Student: What is the target, and how does the starting design sit on it?

The target is the small ribosomal subunit protein bS20 from Deinococci: MARTPSTMKFHRQSEKRRLVNRSRKSMIRTFTKKAVAAAEAGDHDAAAKFQKVVQGLVDRASKGSTLHKNTAARRKARLAKRLNASKAGEASA

The binder starts as this antibody Fv: VH: DVQLQESGPSLVKPSQTLSLTCSVTGDSVTSDGWSWIRKFPGNRLEYMGYVDDDGEIDYNPSLKSRISITRDTSKNQYYLDLNSVTTEDTATYYCANDSDDYWGQGTLVTVSA VL: DIVLTQSPATLSVTPGNSVSLSCRASQSVDGELHWYQQKSHESPRLLIKAAEIPQSGIPSRFSGSGSGTDFTLSINSVETEDFGMYFCQQSYILPYTFGGGTKLEIK

The two are predicted to dock like this:
Amino acid sequence: MARTPSTMKFHRQSEKRRLVNRSRKSMIRTFTKKAVAAAEAGDHDAAAKFQKVVQGLVDRASKGSTLHKNTAARRKARLAKRLNASKAGEASA
Amino acid sequence: DVQLQESGPSLVKPSQTLSLTCSVTGDSVTSDGWSWIRKFPGNRLEYMGYVDDDGEIDYNPSLKSRISITRDTSKNQYYLDLNSVTTEDTATYYCANDSDDYWGQGTLVTVSA
Amino acid sequence: DIVLTQSPATLSVTPGNSVSLSCRASQSVDGELHWYQQKSHESPRLLIKAAEIPQSGIPSRFSGSGSGTDFTLSINSVETEDFGMYFCQQSYILPYTFGGGTKLEIK
Repeated sequence: MARTPSTMKFHRQSEKRRLVNRSRKSMIRTFTKKAVAAAEAGDHDAAAKFQKVVQGLVDRASKGSTLHKNTAARRKARLAKRLNASKAGEASA
Repeated sequence: DVQLQESGPSLVKPSQTLSLTCSVTGDSVTSDGWSWIRKFPGNRLEYMGYVDDDGEIDYNPSLKSRISITRDTSKNQYYLDLNSVTTEDTATYYCANDSDDYWGQGTLVTVSA
Repeated sequence: DIVLTQSPATLSVTPGNSVSLSCRASQSVDGELHWYQQKSHESPRLLIKAAEIPQSGIPSRFSGSGSGTDFTLSINSVETEDFGMYFCQQSYILPYTFGGGTKLEIK
């Protein structure tokens, strides 16, 4: 099947989307770890900033079909719960 | 603390395969992603590729025909193979975790006849 | 590939003064722009992640700002230990790319 300009454009856009999705997966893991580590160190301002980054990445990933919307909601809720628990445990100590 | 250490030859001849090892201590290679990055003479940095925590690999397309990244979870190591090297592959090679919080000290590899 | 253009290439400053380093992306990288410092014979050190979030142990005189295509690393009251190379890096799309660097040197 001969290549056309339309077909080449579709392939390039599909490959670009794949590469963005791969980087988003990696960065969601990275920033989740950074948020939890900051919270465990008592730096709740940094933890909140990293949480915001994760939420944005997860929301964009679910919109682009990289992540199901139910999985996205669960990940955001789990991270928020972990960070809130860290603040509560610190206050009781 | 996580520590990374590059090891391998410092001199490789053109057309041979450059093979490097990164030894990781203080964390499991399955708990993070792990990268190879190189710095050329003249301070240009190039991201070569990485292996993700689930074992999936992504290469820089400019190297895709020549590069292989693998890992050995039992030894807690990951590896770089770069085939068919030329003098333009002379660089300092670094291993790093995906968050870029931890880098090895770097190893200079010279490609020379 | 996303090209990151850093300016100026060299920045000469007297210790105690403040400086700003620029990184411009060839297309939007949202907020996924990171700043590294590298001194002679050392590995790169992550300073700022996601444009604005300083890493643990980084002096408070370092700060980052920007989004989209235009990013700035600011150093308030430069100290002699700050001289060296500064690189930006994007993680928005593979392959990740680095800027060409800005050399910060004593005036």

Tutor: Every structure and outcome here is a model's prediction, with nothing measured in an assay. H: and L: mark heavy- and light-chain residues, numbered sequentially along each chain; target residues have no prefix.

The Fv sits against a helical surface rich in arginine and lysine. H:D32, H:D52, H:D53, H:D54, H:D58 and H:D98 form salt bridges among R18, R22, K25 and R29. The light chain covers L19, V20, M27, F31 and F50, and L:D30 pairs with R60. This is our working design.

Student: What does the first round, H:S31R/H:S99Q/H:D101E, do?

Tutor: The modelled interface deteriorates sharply, and the variant cannot be placed reliably. H:S31 had a backbone hydrogen bond to K33, H:S99 lay against T30, and H:D101 grazed K34. Arginine near K33 may be repelled and glutamine may crowd T30, but the effects cannot be separated.

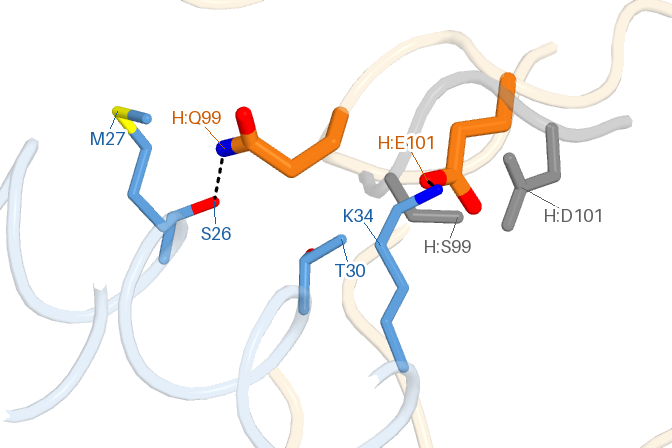
H:S99Q and H:D101E near S26, M27, T30 and K34, with old side chains gray, new ones orange and target residues blue. Here and below, any dashes link polar atoms that lie close in one sampled model; the discussion ignores those that don't recur across predictions.

Student: And H:D98T/L:L94W?

Tutor: Far less likely to bind, by the model, with no dependable pose. Threonine cannot replace H:D98's salt bridge to R29, and tryptophan may be too bulky where L:L94 met L19.

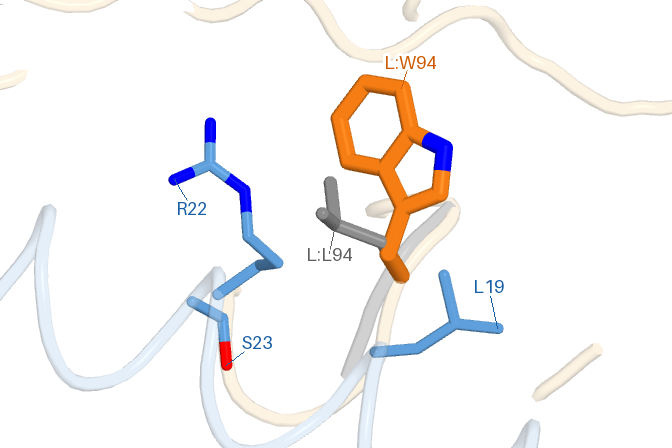
L:L94W, laid onto the earlier pose, with L19, R22 and S23.

Student: What about H:D32L/H:G33T/H:E56D?

Tutor: The modelled interface deteriorates greatly, and its geometry is uncertain. Leucine removes the charge that paired H:D32 with R29, while threonine adds bulk where H:G33 brushed that same arginine. H:E56 had only skimmed R22.

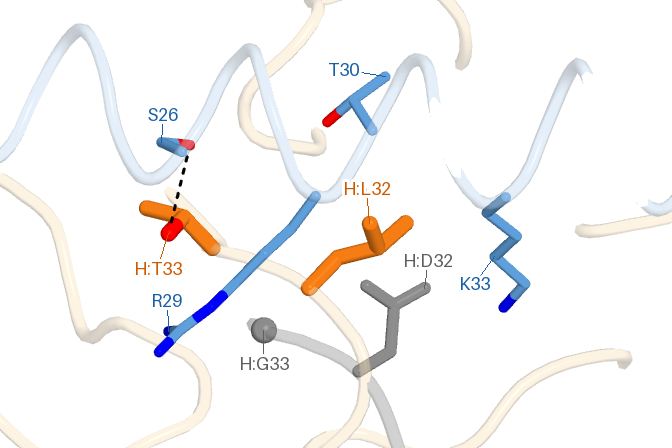
H:D32L and H:G33T with S26, R29, T30 and K33.

Student: How does H:V29I/L:D30E/L:I53F fare?

Tutor: The modelled interface improves, and this becomes the working design. L:I53 lay against K49 and F50; phenylalanine instead meets F31, F50 and V53, a hydrophobic patch that plausibly suits an aromatic ring. L:E30 keeps the R60 salt bridge, and neither residue at H:29 holds a lasting target contact. L:L94 also gains contact with R22. This round alone cannot assign the credit.

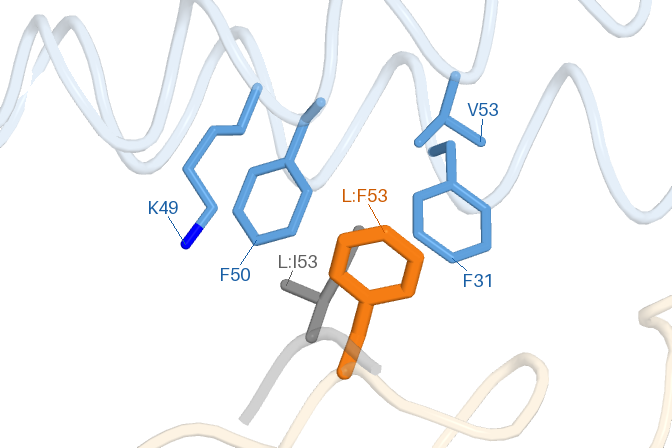
L:I53F with F31, K49, F50 and V53.

Student: What comes of H:G33A/H:D52N?

Tutor: By the model, binding is much less likely. H:D52 formed salt bridges with R22, K25 and R29, whereas neutral asparagine only grazes the arginines. The H:Y50 hydrogen bond to R29 and the H:D54 bridge to R22 go too. Alanine skims R29 as glycine did, so lost charge seems the likelier cause.

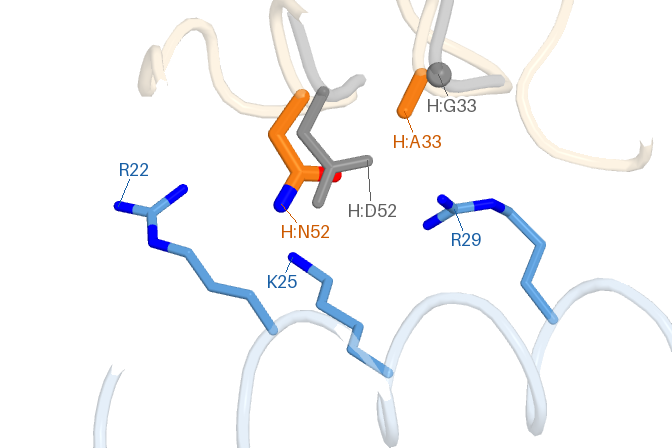
H:D52N and H:G33A with R22, K25 and R29.

Student: And H:G33I/H:D58G?

Tutor: A large deterioration of the modelled interface, with no trustworthy placement. Glycine gives up the carboxylate that linked H:D58 to R18 and R22, and isoleucine may crowd R29.

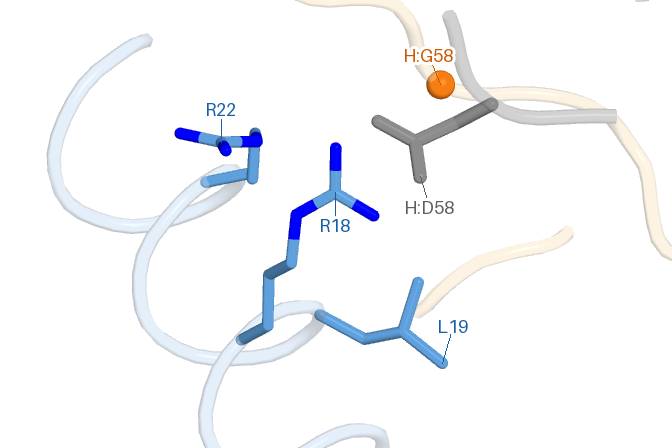
H:D58G with R18, L19 and R22.

Student: What does H:D98S/H:S99G do?

Tutor: It is far less likely to bind, by the model. H:S98 keeps the hydrogen bond to S26 but loses the R29 salt bridge. H:G99 loses serine's hydrogen bond to R29 and its contact with T30. The binder shifts, and H:D32 and H:Y50 also let go of R29. A new bridge from L:E32 to R60 apparently cannot compensate.

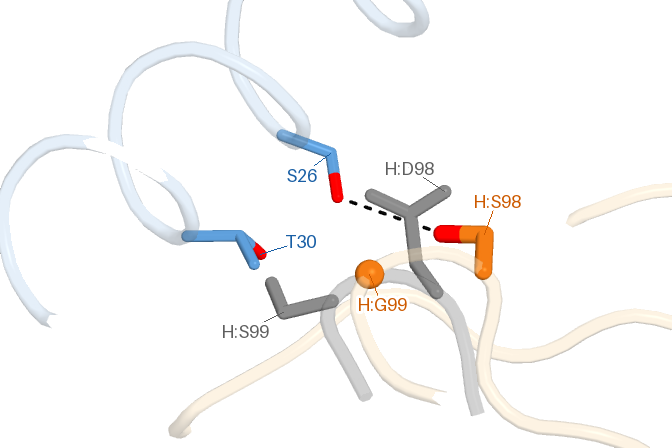
H:D98S and H:S99G with S26 and T30, the old binder laid onto the new pose.

Student: How about H:D53E/L:L94F/L:Y96F?

Tutor: The modelled interface deteriorates steeply. The longer H:E53 keeps its bridge to R29 but misses K25, while H:D52 loses its bridge to R29 and H:D54 its bridge to R22. L:F94 gives up leucine's contacts with L19 and R22. L:Y96 lightly touched S23 and S26; phenylalanine brushes only S23. Charge is unchanged, which suggests that shape matters too.

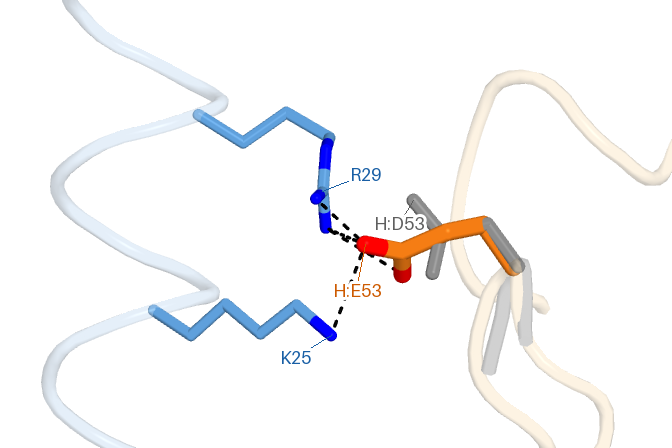
H:D53E with K25 and R29.

Student: What happens with H:D52N/H:I57L?

Tutor: Binding becomes far less likely by the model, which settles on no reliable pose. H:I57 had no persistent target contact, so suspicion falls again on neutralizing H:D52 amid R22, K25 and R29, though that edit is never tested alone.

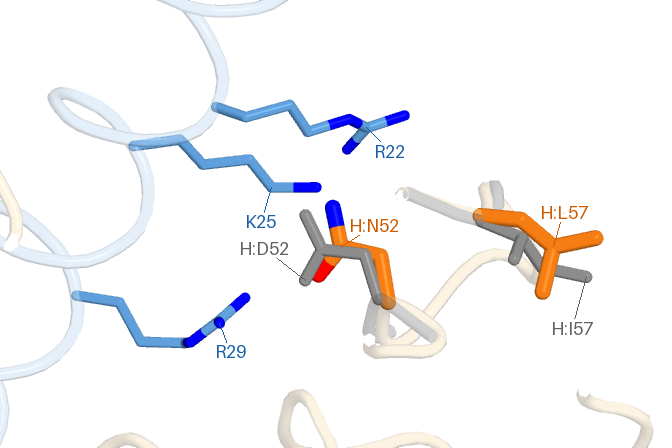
H:D52N and H:I57L, laid onto the earlier pose, with R22, K25 and R29.

Student: And H:D54P/L:Y96N?

Tutor: The modelled interface deteriorates drastically, leaving the placement in doubt. Proline removes H:D54's bridges to R22 and K25 and may distort the loop. Asparagine replaces a ring that lay near S23 and S26.

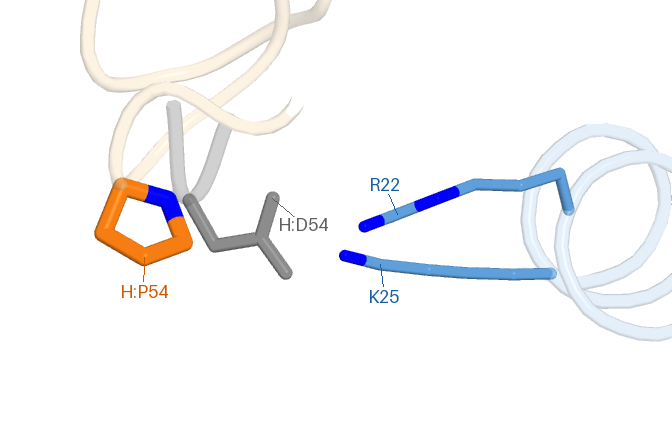
H:D54P, laid onto the earlier pose, with R22 and K25.

Student: What about H:G33N/H:D98N/H:D100N?

Tutor: Much less likely to bind, by the model, and no credible pose emerges. H:D98 paired with R29 and H:D100 with K33. Amides resemble those acids in shape but lack the charge for salt bridges. H:G33N also adds bulk beside R29.

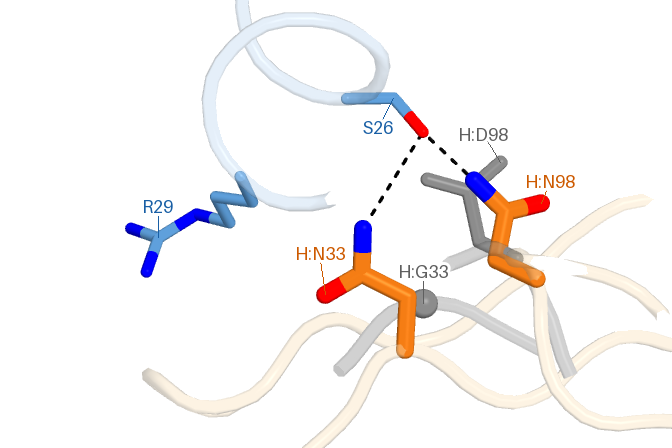
H:D98N and H:G33N with S26 and R29.

Student: How does H:S99T/L:S91L turn out?

Tutor: The modelled interface deteriorates heavily, with no firm pose to inspect. H:S99 touched R29 and T30, while L:S91 skimmed S23 and M27. Both replacements are larger, so crowding is plausible.

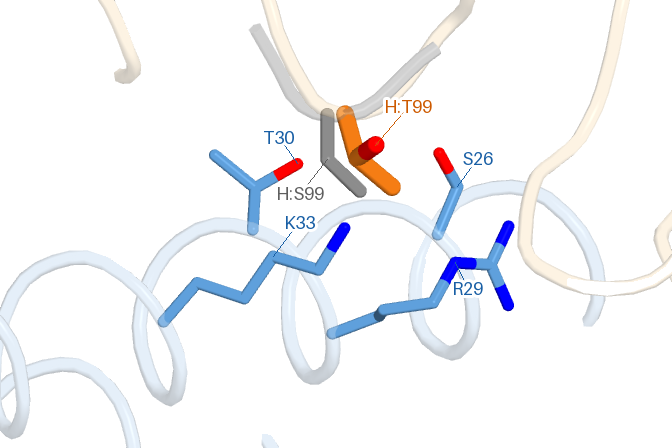
H:S99T with S26, R29, T30 and K33.

Student: And L:E32T/L:S91G?

Tutor: This is more likely to bind, by the model, and both edits join the working design. L:T32 lies against M27 as glutamate did, and L:G91 just brushes S23, no longer M27. The gains appear elsewhere: L:Y92 meets V20, L:Y96 settles against S23, and H:D58 reaches L19. Smaller residues may let the binder nestle closer, and neutral threonine may suit methionine better, but neither edit is isolated.

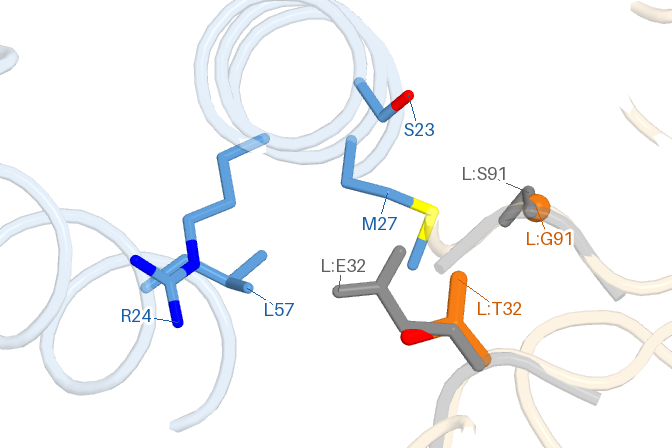
L:E32T and L:S91G with S23, R24, M27 and L57.

Student: What does H:D52T/H:D53S do?

Tutor: The modelled interface deteriorates. H:T52 still rests against R22 but forms no salt bridges, and H:S53 merely grazes R29 where aspartate bridged K25 and R29. H:D54 loses its bridges too. H:E56 and H:D58 pick up bridges to R22, and H:D32 to K33, perhaps softening the loss.

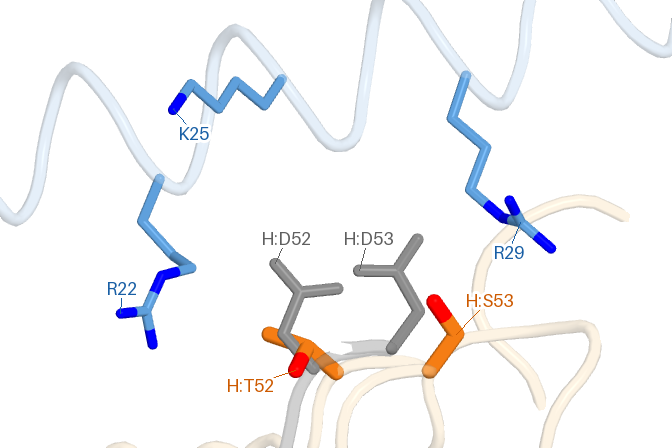
H:D52T and H:D53S with R22, K25 and R29.

Student: And H:I29V/L:E30D?

Tutor: The modelled interface holds about level, so the working design stays. H:29 still has no lasting target contact. L:E30 bridged R24 and R60, while the shorter aspartate only grazes R60, a loss the outcome does not reflect. Since these reversions cost little, L:I53F probably supplied the earlier gain.

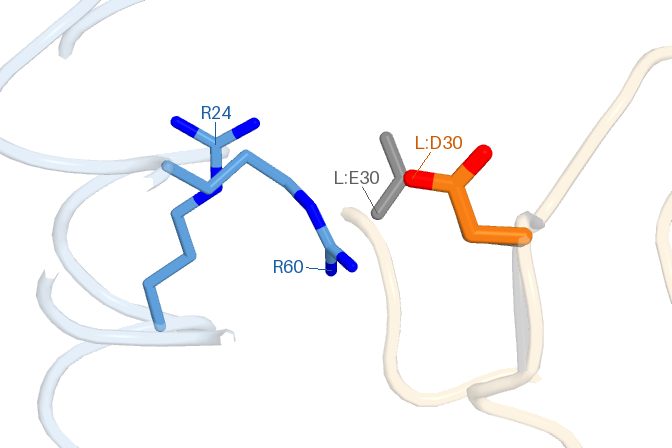
L:E30D with R24 and R60.

Student: Which design is best overall?

Tutor: The one carrying H:V29I/L:D30E/L:I53F and L:E32T/L:S91G. By the model it is far more likely to bind than the start, though its predicted interface is only moderately certain.

Its sequence is: VH: DVQLQESGPSLVKPSQTLSLTCSVTGDSITSDGWSWIRKFPGNRLEYMGYVDDDGEIDYNPSLKSRISITRDTSKNQYYLDLNSVTTEDTATYYCANDSDDYWGQGTLVTVSA VL: DIVLTQSPATLSVTPGNSVSLSCRASQSVEGTLHWYQQKSHESPRLLIKAAEFPQSGIPSRFSGSGSGTDFTLSINSVETEDFGMYFCQQGYILPYTFGGGTKLEIK

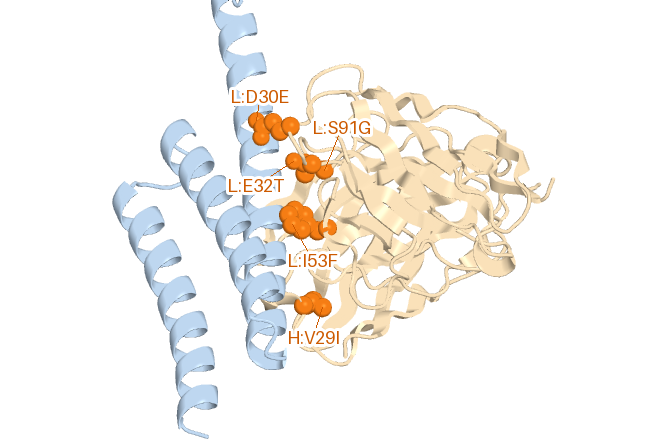
The whole final complex, target pale blue and binder pale orange, with side chains that differ from the start as orange spheres.

Student: So what does this target want from a binder?

Tutor: The predictions favor an acidic heavy chain: aspartates at H:52, H:53 and H:54 facing R22, K25 and R29, at H:32 and H:98 for R29, at H:58 for R18, and at H:100 for K33. They also favor keeping glycine at H:33 and serine at H:99.

On the light chain they favor an aromatic ring at L:53 against F31, F50 and V53, small neutral residues at L:32 and L:91 near M27 and S23, and retaining L:I93 and L:L94 over L19, with L:Y96 beside S23.

They argue against neutralizing those heavy-chain acids or adding bulk at H:33, H:99, L:91 or L:94. Because the edits came in groups, the overall pattern is firmer than the case for any single position.